# Substitutions in a minibinder against an HK97 gp10 family phage protein

The target, an HK97 gp10 family phage protein from Chromatiaceae (possibly one domain of it), had this sequence: MIGQTTDETFDWGLDDSDQADDANPLAAVEPVCLRLLNQLHAEAVQLATRFMESMLQAREAHPYKERGSIGVRVRRSSAARAAPGVFLIEWFRVRGQRRTDYIPRGAGHRYSLRAFGRIEPWERALIEIYEPRFAEIRVLLHQIGILRRQARHLSDALGRWEGD

The starting design was an 83-residue minibinder: SKKAILDAVDEIMELALLVESPEAVEITDELEGVVKRGELTVAKIHEFRDRVLEAVKGIYGKVTERQFERLFERLEEAYRESQ

Co-folded model of the target and the binder:
Amino acid sequence: MIGQTTDETFDWGLDDSDQADDANPLAAVEPVCLRLLNQLHAEAVQLATRFMESMLQAREAHPYKERGSIGVRVRRSSAARAAPGVFLIEWFRVRGQRRTDYIPRGAGHRYSLRAFGRIEPWERALIEIYEPRFAEIRVLLHQIGILRRQARHLSDALGRWEGD
Amino acid sequence: SKKAILDAVDEIMELALLVESPEAVEITDELEGVVKRGELTVAKIHEFRDRVLEAVKGIYGKVTERQFERLFERLEEAYRESQ
Repeated sequence: MIGQTTDETFDWGLDDSDQADDANPLAAVEPVCLRLLNQLHAEAVQLATRFMESMLQAREAHPYKERGSIGVRVRRSSAARAAPGVFLIEWFRVRGQRRTDYIPRGAGHRYSLRAFGRIEPWERALIEIYEPRFAEIRVLLHQIGILRRQARHLSDALGRWEGD
Repeated sequence: SKKAILDAVDEIMELALLVESPEAVEITDELEGVVKRGELTVAKIHEFRDRVLEAVKGIYGKVTERQFERLFERLEEAYRESQ
């Protein structure tokens, strides 16, 4: 058990490594958050790929007029001030006339089925399997965002306190 | 009819958009131009098919390639019926 045997060593993680721990120990939070974001991105891409493969396979089994038009993508934010590692999991619809429209989610982390409008029953079944998993990832992204901002805020406050 | 040919090209475009291959979209747009100029041949259909299949190789597994192959088969059928 990690805490009990190792904690008897008295050295509570203060270490002379080449990390910036002595100057600002909160600087370690950003690399950890980036690692977590990259892991979540890989999971999101895997899930989106599985949805698309399943959707295309189901689509193949249906007549043309019952074919679906819903897809999902994992996309890096294009906002000028987006934090490193941030990504979006977005549902979209292919429309006639060579258009692709994004489906709005609203304020929550989870799309309601009503956001998709009219969709085939087999599309709905697949979305109901995958969207809860995407929503879980969106919640974790939000929590990592909170952590990054709080670490920066505390680091700034400690810097002002120590400078005094 | 030319409408049936253009409808088949529209199906190919819809799939290219759905799998989000910008290259397949470009190739399909070029194919539409060939159709509209009256320059479509069976050889051209096979050429465009092979280019799209290469562009989408590896996207969402082999089901993607099978669907494009079927769509190009429908395009060829529409073309031959228009002869």

The site combined a helical face of the target, carrying T49, M52, M55, L56, R59 and E60, with strand residues such as R73, F92 and V94 and loop residues such as Y64 and R98. The binder's first helix set L18 between the target's helix and strands, and its second offered acidic side chains to target R98. Binder Y60, in a loop, joined the fourth helix against the helical face.

All structures and effects on binding described here were computed predictions, not measurements.

## L18H and E32D

Binder L18 lay against target M52, M55, R59 and V94, while binder E32 formed a salt bridge with target R98. With histidine and aspartate in their places, the design was predicted to bind far worse than the start, and no reliable model of the complex emerged. A polar histidine may have suited these greasy surroundings poorly, or the shorter aspartate may have fallen short of the arginine. The two effects could not be separated.

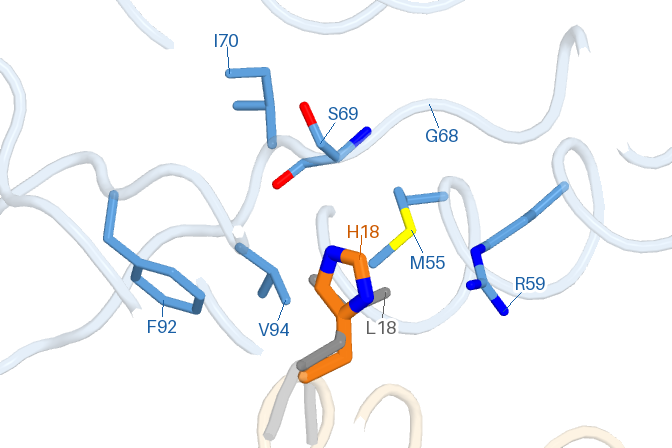
L18H, with the old side chain in gray, the new one in orange, and target residues including M55, R59, F92 and V94 in blue. The close-ups each come from a single predicted structure, whose polar contacts are dashed; only those that persist from model to model count as bonds in the text.

## Y60T

Threonine replaced the binder's loop tyrosine, which rested on target T49, M52 and L56. Predicted binding was far worse than for the start. The binder could not be placed with confidence, plausibly because a small, branched side chain could not cover the patch that the ring had occupied.

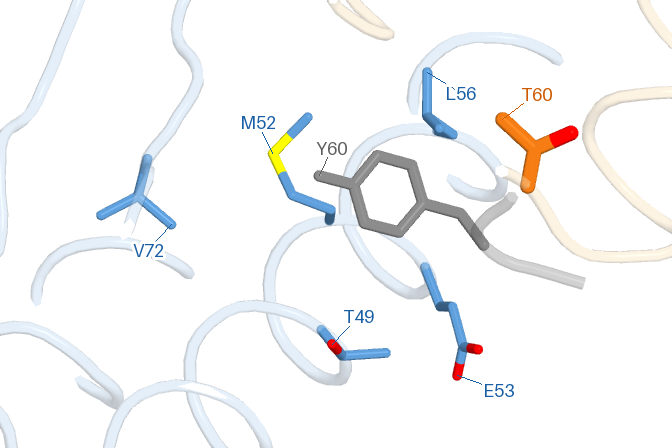
Y60T beside target T49, M52, E53 and L56.

## V19Y

V19, in the binder's first helix, only grazed target L56. A design with tyrosine there was predicted to bind about as well as the start, which remained the best design so far. The ring settled onto target L56, and contacts appeared elsewhere with target E53 and R99, but binder V63 lost its hold on L56. The gains and the loss may have offset each other.

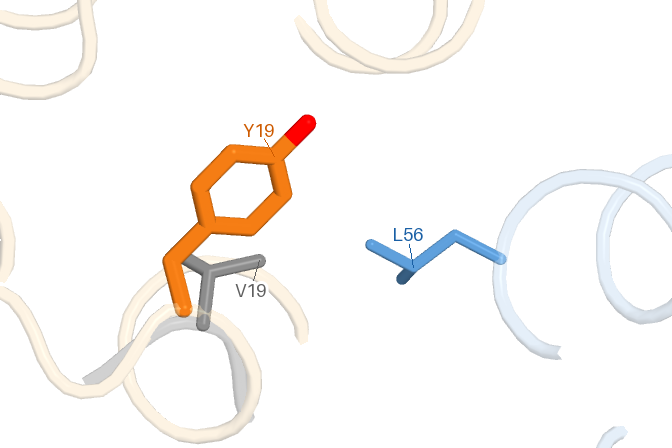
V19Y next to target L56.

## Y60M

This substitution put a flexible methionine where binder Y60 had met target T49, M52 and L56. The design was predicted to bind worse than the start. Methionine reached only target M52, although binder L17 picked up target R99. Hydrophobic character alone apparently did not replace a broad, flat ring.

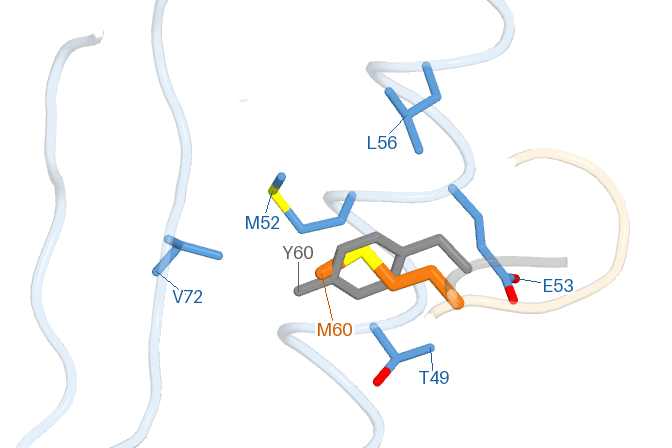
Y60M with target T49, M52, L56 and V72.

## Y60K

Lysine took the place of binder Y60 over the same target residues, T49, M52 and L56. The prediction was for far worse binding than the start, with no dependable arrangement of the two chains. Lysine has length but no ring, and its charged tip was probably a poor match for a largely nonpolar patch.

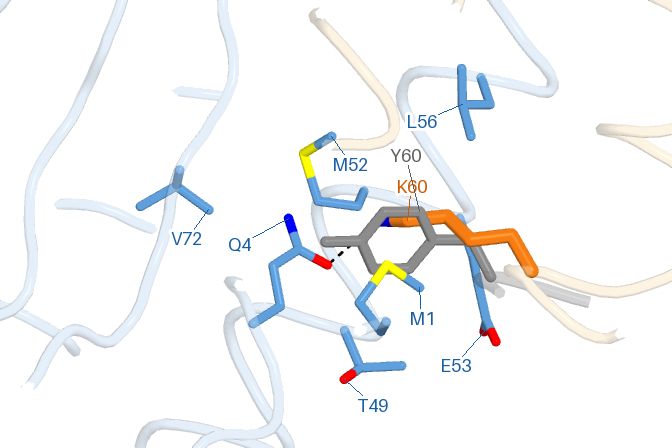
Y60K among target residues including T49, M52, E53 and L56.

## Y60V

Exchanging binder Y60 for valine removed the ring from target T49, M52 and L56 and left a compact nonpolar group. Relative to the start, the design was expected to bind far worse. Valine made no lasting contact with the target, and binder V63 came off target L56, while binder L17 gained target R99. Valine was probably too short to reach from the loop.

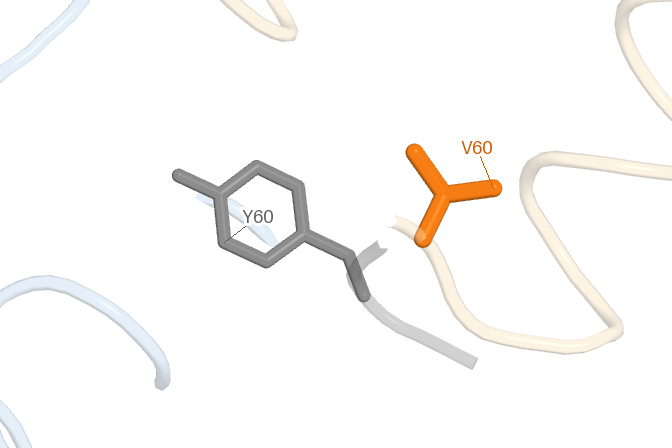
Y60V, with the old binder laid onto the new pose and no target residue near enough to draw.

## L18Y and E20Q

Binder L18, against target M52, M55, R59 and V94, became tyrosine. In the following loop, binder E20, which touched target F92 and formed a salt bridge with target R73, became glutamine. The pair was predicted to bind better than the start and became the best design so far.

Y18 extended to target L56, I70, G71 and F92 and hydrogen-bonded to the backbone of I70. Q20 stayed against target R73 and F92 without the salt bridge. Binder Y60 and V63 also gained contacts with target E53 and E60, respectively. Tyrosine may have filled the space between helix and strands more fully, but the credit could not be assigned to either substitution alone.

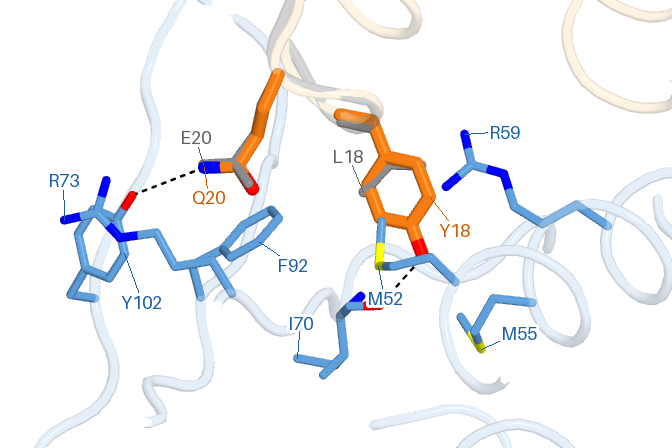
L18Y and E20Q with target M52, M55, R59, I70, R73 and F92.

## E11Q

On that new background, binder E11, a first-helix residue leaning on target Y64, was changed to glutamine. The design was predicted to bind better, and the substitution was carried forward. Q11 kept the contact with target Y64, while nearby binder E14 now lay against target R67. Removing a negative charge one turn away may have helped E14 settle there, though the contacts at position 11 itself did not explain the gain.

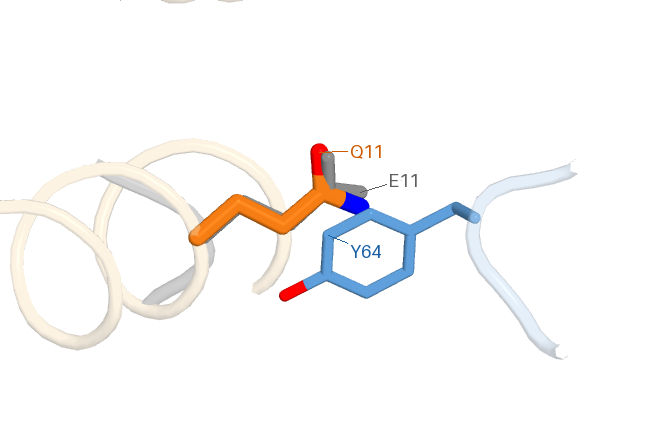
E11Q alongside target Y64.

## Q67L

In the binder's fourth helix, Q67 touched target L56 and E60 and hydrogen-bonded to the backbone of L56. Leucine gave better predicted binding, making this the best design so far. The hydrogen bond disappeared, but L67 nestled against target L56, R59 and E60, and binder Y18 gained contact with target M55. Charged residues such as arginine and glutamate have nonpolar stems, and covering these together with L56 probably outweighed the lost bond.

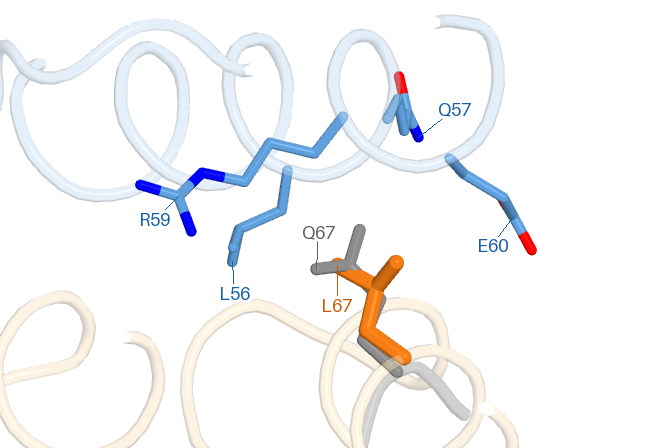
Q67L with target L56, Q57, R59 and E60.

## E32W

Tryptophan replaced E32, a salt-bridge partner of target R98 in the binder's second helix. Predicted binding was essentially unchanged from the best design so far, so glutamate stayed. The new ring lay against target R98. Aromatic rings can interact favorably with arginine, so one kind of contact may have compensated for the other.

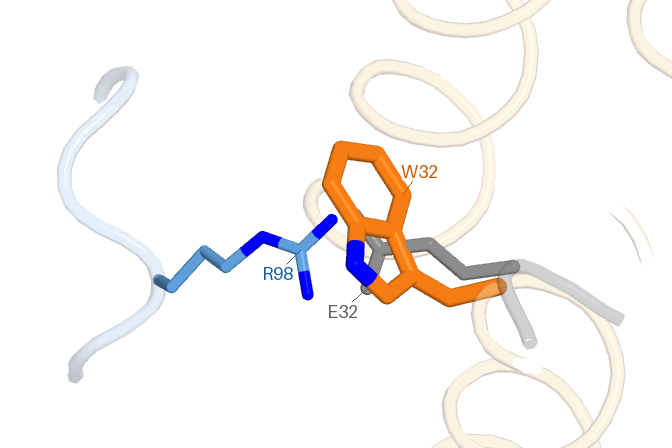
E32W next to target R98.

## Y60F

Phenylalanine removed only the hydroxyl from binder Y60, which still sat on target T49, M52 and L56. This design was predicted to bind about as well as the best design so far and was not adopted. F60 retained the same partners. Read alongside threonine, methionine, lysine and valine, it suggested that the aromatic ring mattered here and the hydroxyl added little.

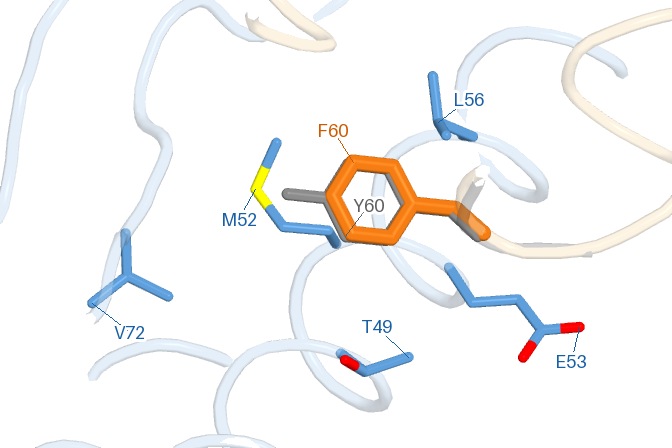
Y60F beside target T49, M52, E53 and L56.

## R70N

Binder R70, in the fourth helix, was by now hydrogen-bonded to the backbone of target E60. Shortening it to asparagine left predicted binding about level, and arginine was retained. N70 had no persistent partner on the target, which implied that the bond contributed little, perhaps because water could readily take its place.

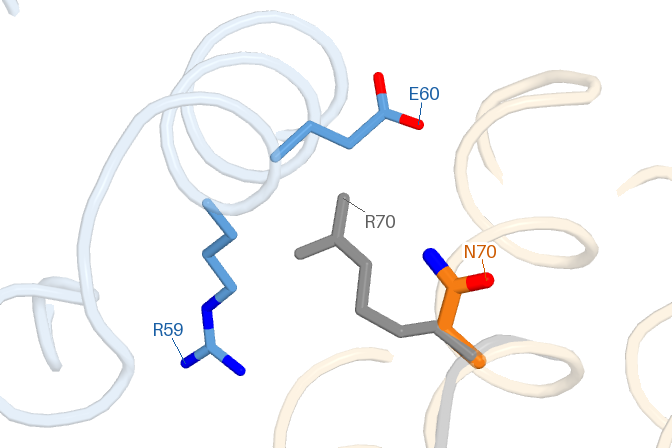
R70N with target R59 and E60.

## Q20V and T64W

Valine replaced binder Q20, which lay against target R73 and F92, and tryptophan replaced binder T64, a fourth-helix residue that just brushed target L56. The design was predicted to bind far worse than the best design so far. The modelled complex was too uncertain to supply contacts. Tryptophan may have crowded the target helix, or valine may have distorted the binder loop, but neither was tested alone.

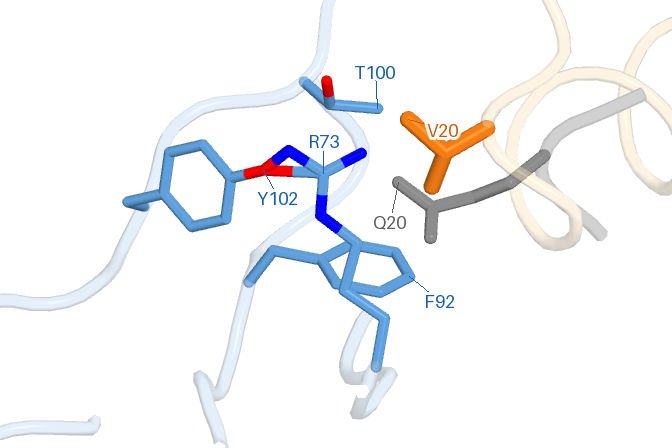
Q20V with target R73, F92, T100 and Y102.

## Y18L

This substitution restored the starting leucine at binder position 18, where tyrosine spanned the target's helix and strands and bonded to the backbone of target I70. The design was predicted to bind much like the best design so far, which kept its tyrosine.

Leucine touched only target M55 and R59. Binder E14, Q20 and L67 lost their contacts with target R67, R73 and R59, respectively, but binder L15 reached target R59 and Q20 hydrogen-bonded to the backbone of target V72. These adjustments may have compensated. Despite its many contacts, tyrosine was dispensable on this background, a further reason not to credit it alone for the earlier paired gain.

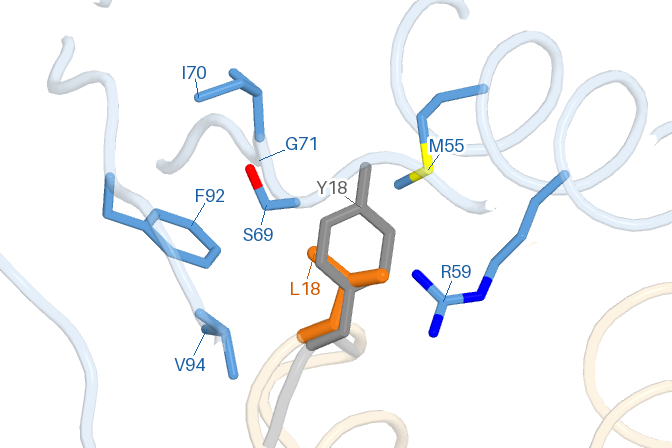
Y18L among target M55, R59, I70, F92 and V94.

## M13R

M13, in the binder's first helix, rested on target R98 before being changed to arginine. There was little difference in predicted binding, and methionine was kept. R13 contacted target Q97 instead, as did binder D10 and E14, with D10 forming a hydrogen bond. The design seemed to trade one set of contacts for another of similar value.

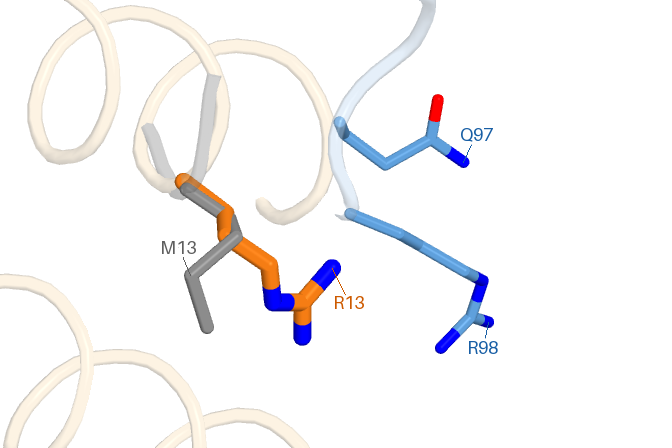
M13R near target Q97 and R98.

## R66M

Binder R66, in the fourth helix, formed a salt bridge with target E60. With methionine there, the design was predicted to bind far worse than the best design so far. M66 scarcely reached target E60, and binder Y18 lost contact with target F92. The charge pair probably helped anchor this helix, and its loss may have been felt across the interface.

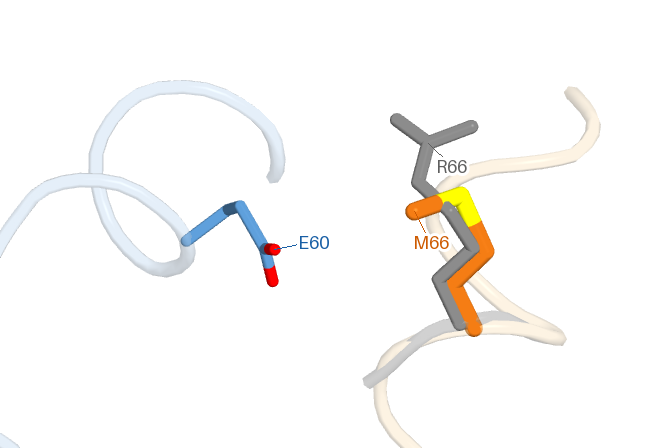
R66M beside target E60.

## The design with E11Q, L18Y, E20Q and Q67L

The best design overall carried these four substitutions and was predicted to bind far better than the start, with a confidently modelled interface.

Its sequence was: SKKAILDAVDQIMELALYVQSPEAVEITDELEGVVKRGELTVAKIHEFRDRVLEAVKGIYGKVTERLFERLFERLEEAYRESQ

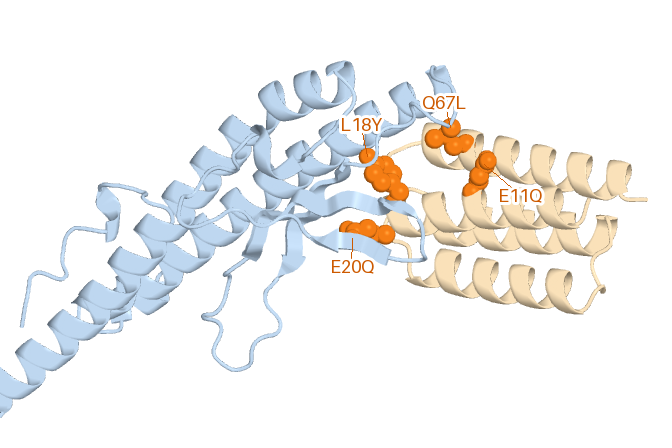
The whole final complex, with the target in pale blue, the binder in pale orange, and the side chains that differ from the start as orange spheres.

## What this target wants from a binder

The predictions favored nonpolar cover over the target helix around M52 and L56. Binder position 60 needed an aromatic ring, either tyrosine or phenylalanine, and position 67 did better with leucine than with glutamine. Position 18, between the target's helix and strands, accepted tyrosine or leucine.

Among polar contacts, the predictions favored keeping arginine at binder position 66, opposite target E60, and using neutral glutamine at position 11, against target Y64. The final model also placed binder Q20 on target R73 and F92, paired binder E14 with target R59 and R67, and paired binder D29 and E32 with target R98. Binder positions 13, 19, 32 and 70 each tolerated the one single substitution tried there.

The changes to avoid, by these predictions, were removing the ring at binder position 60 and giving up the salt bridge at position 66. The combinations of L18H with E32D and Q20V with T64W were also strongly disfavored, though only as pairs.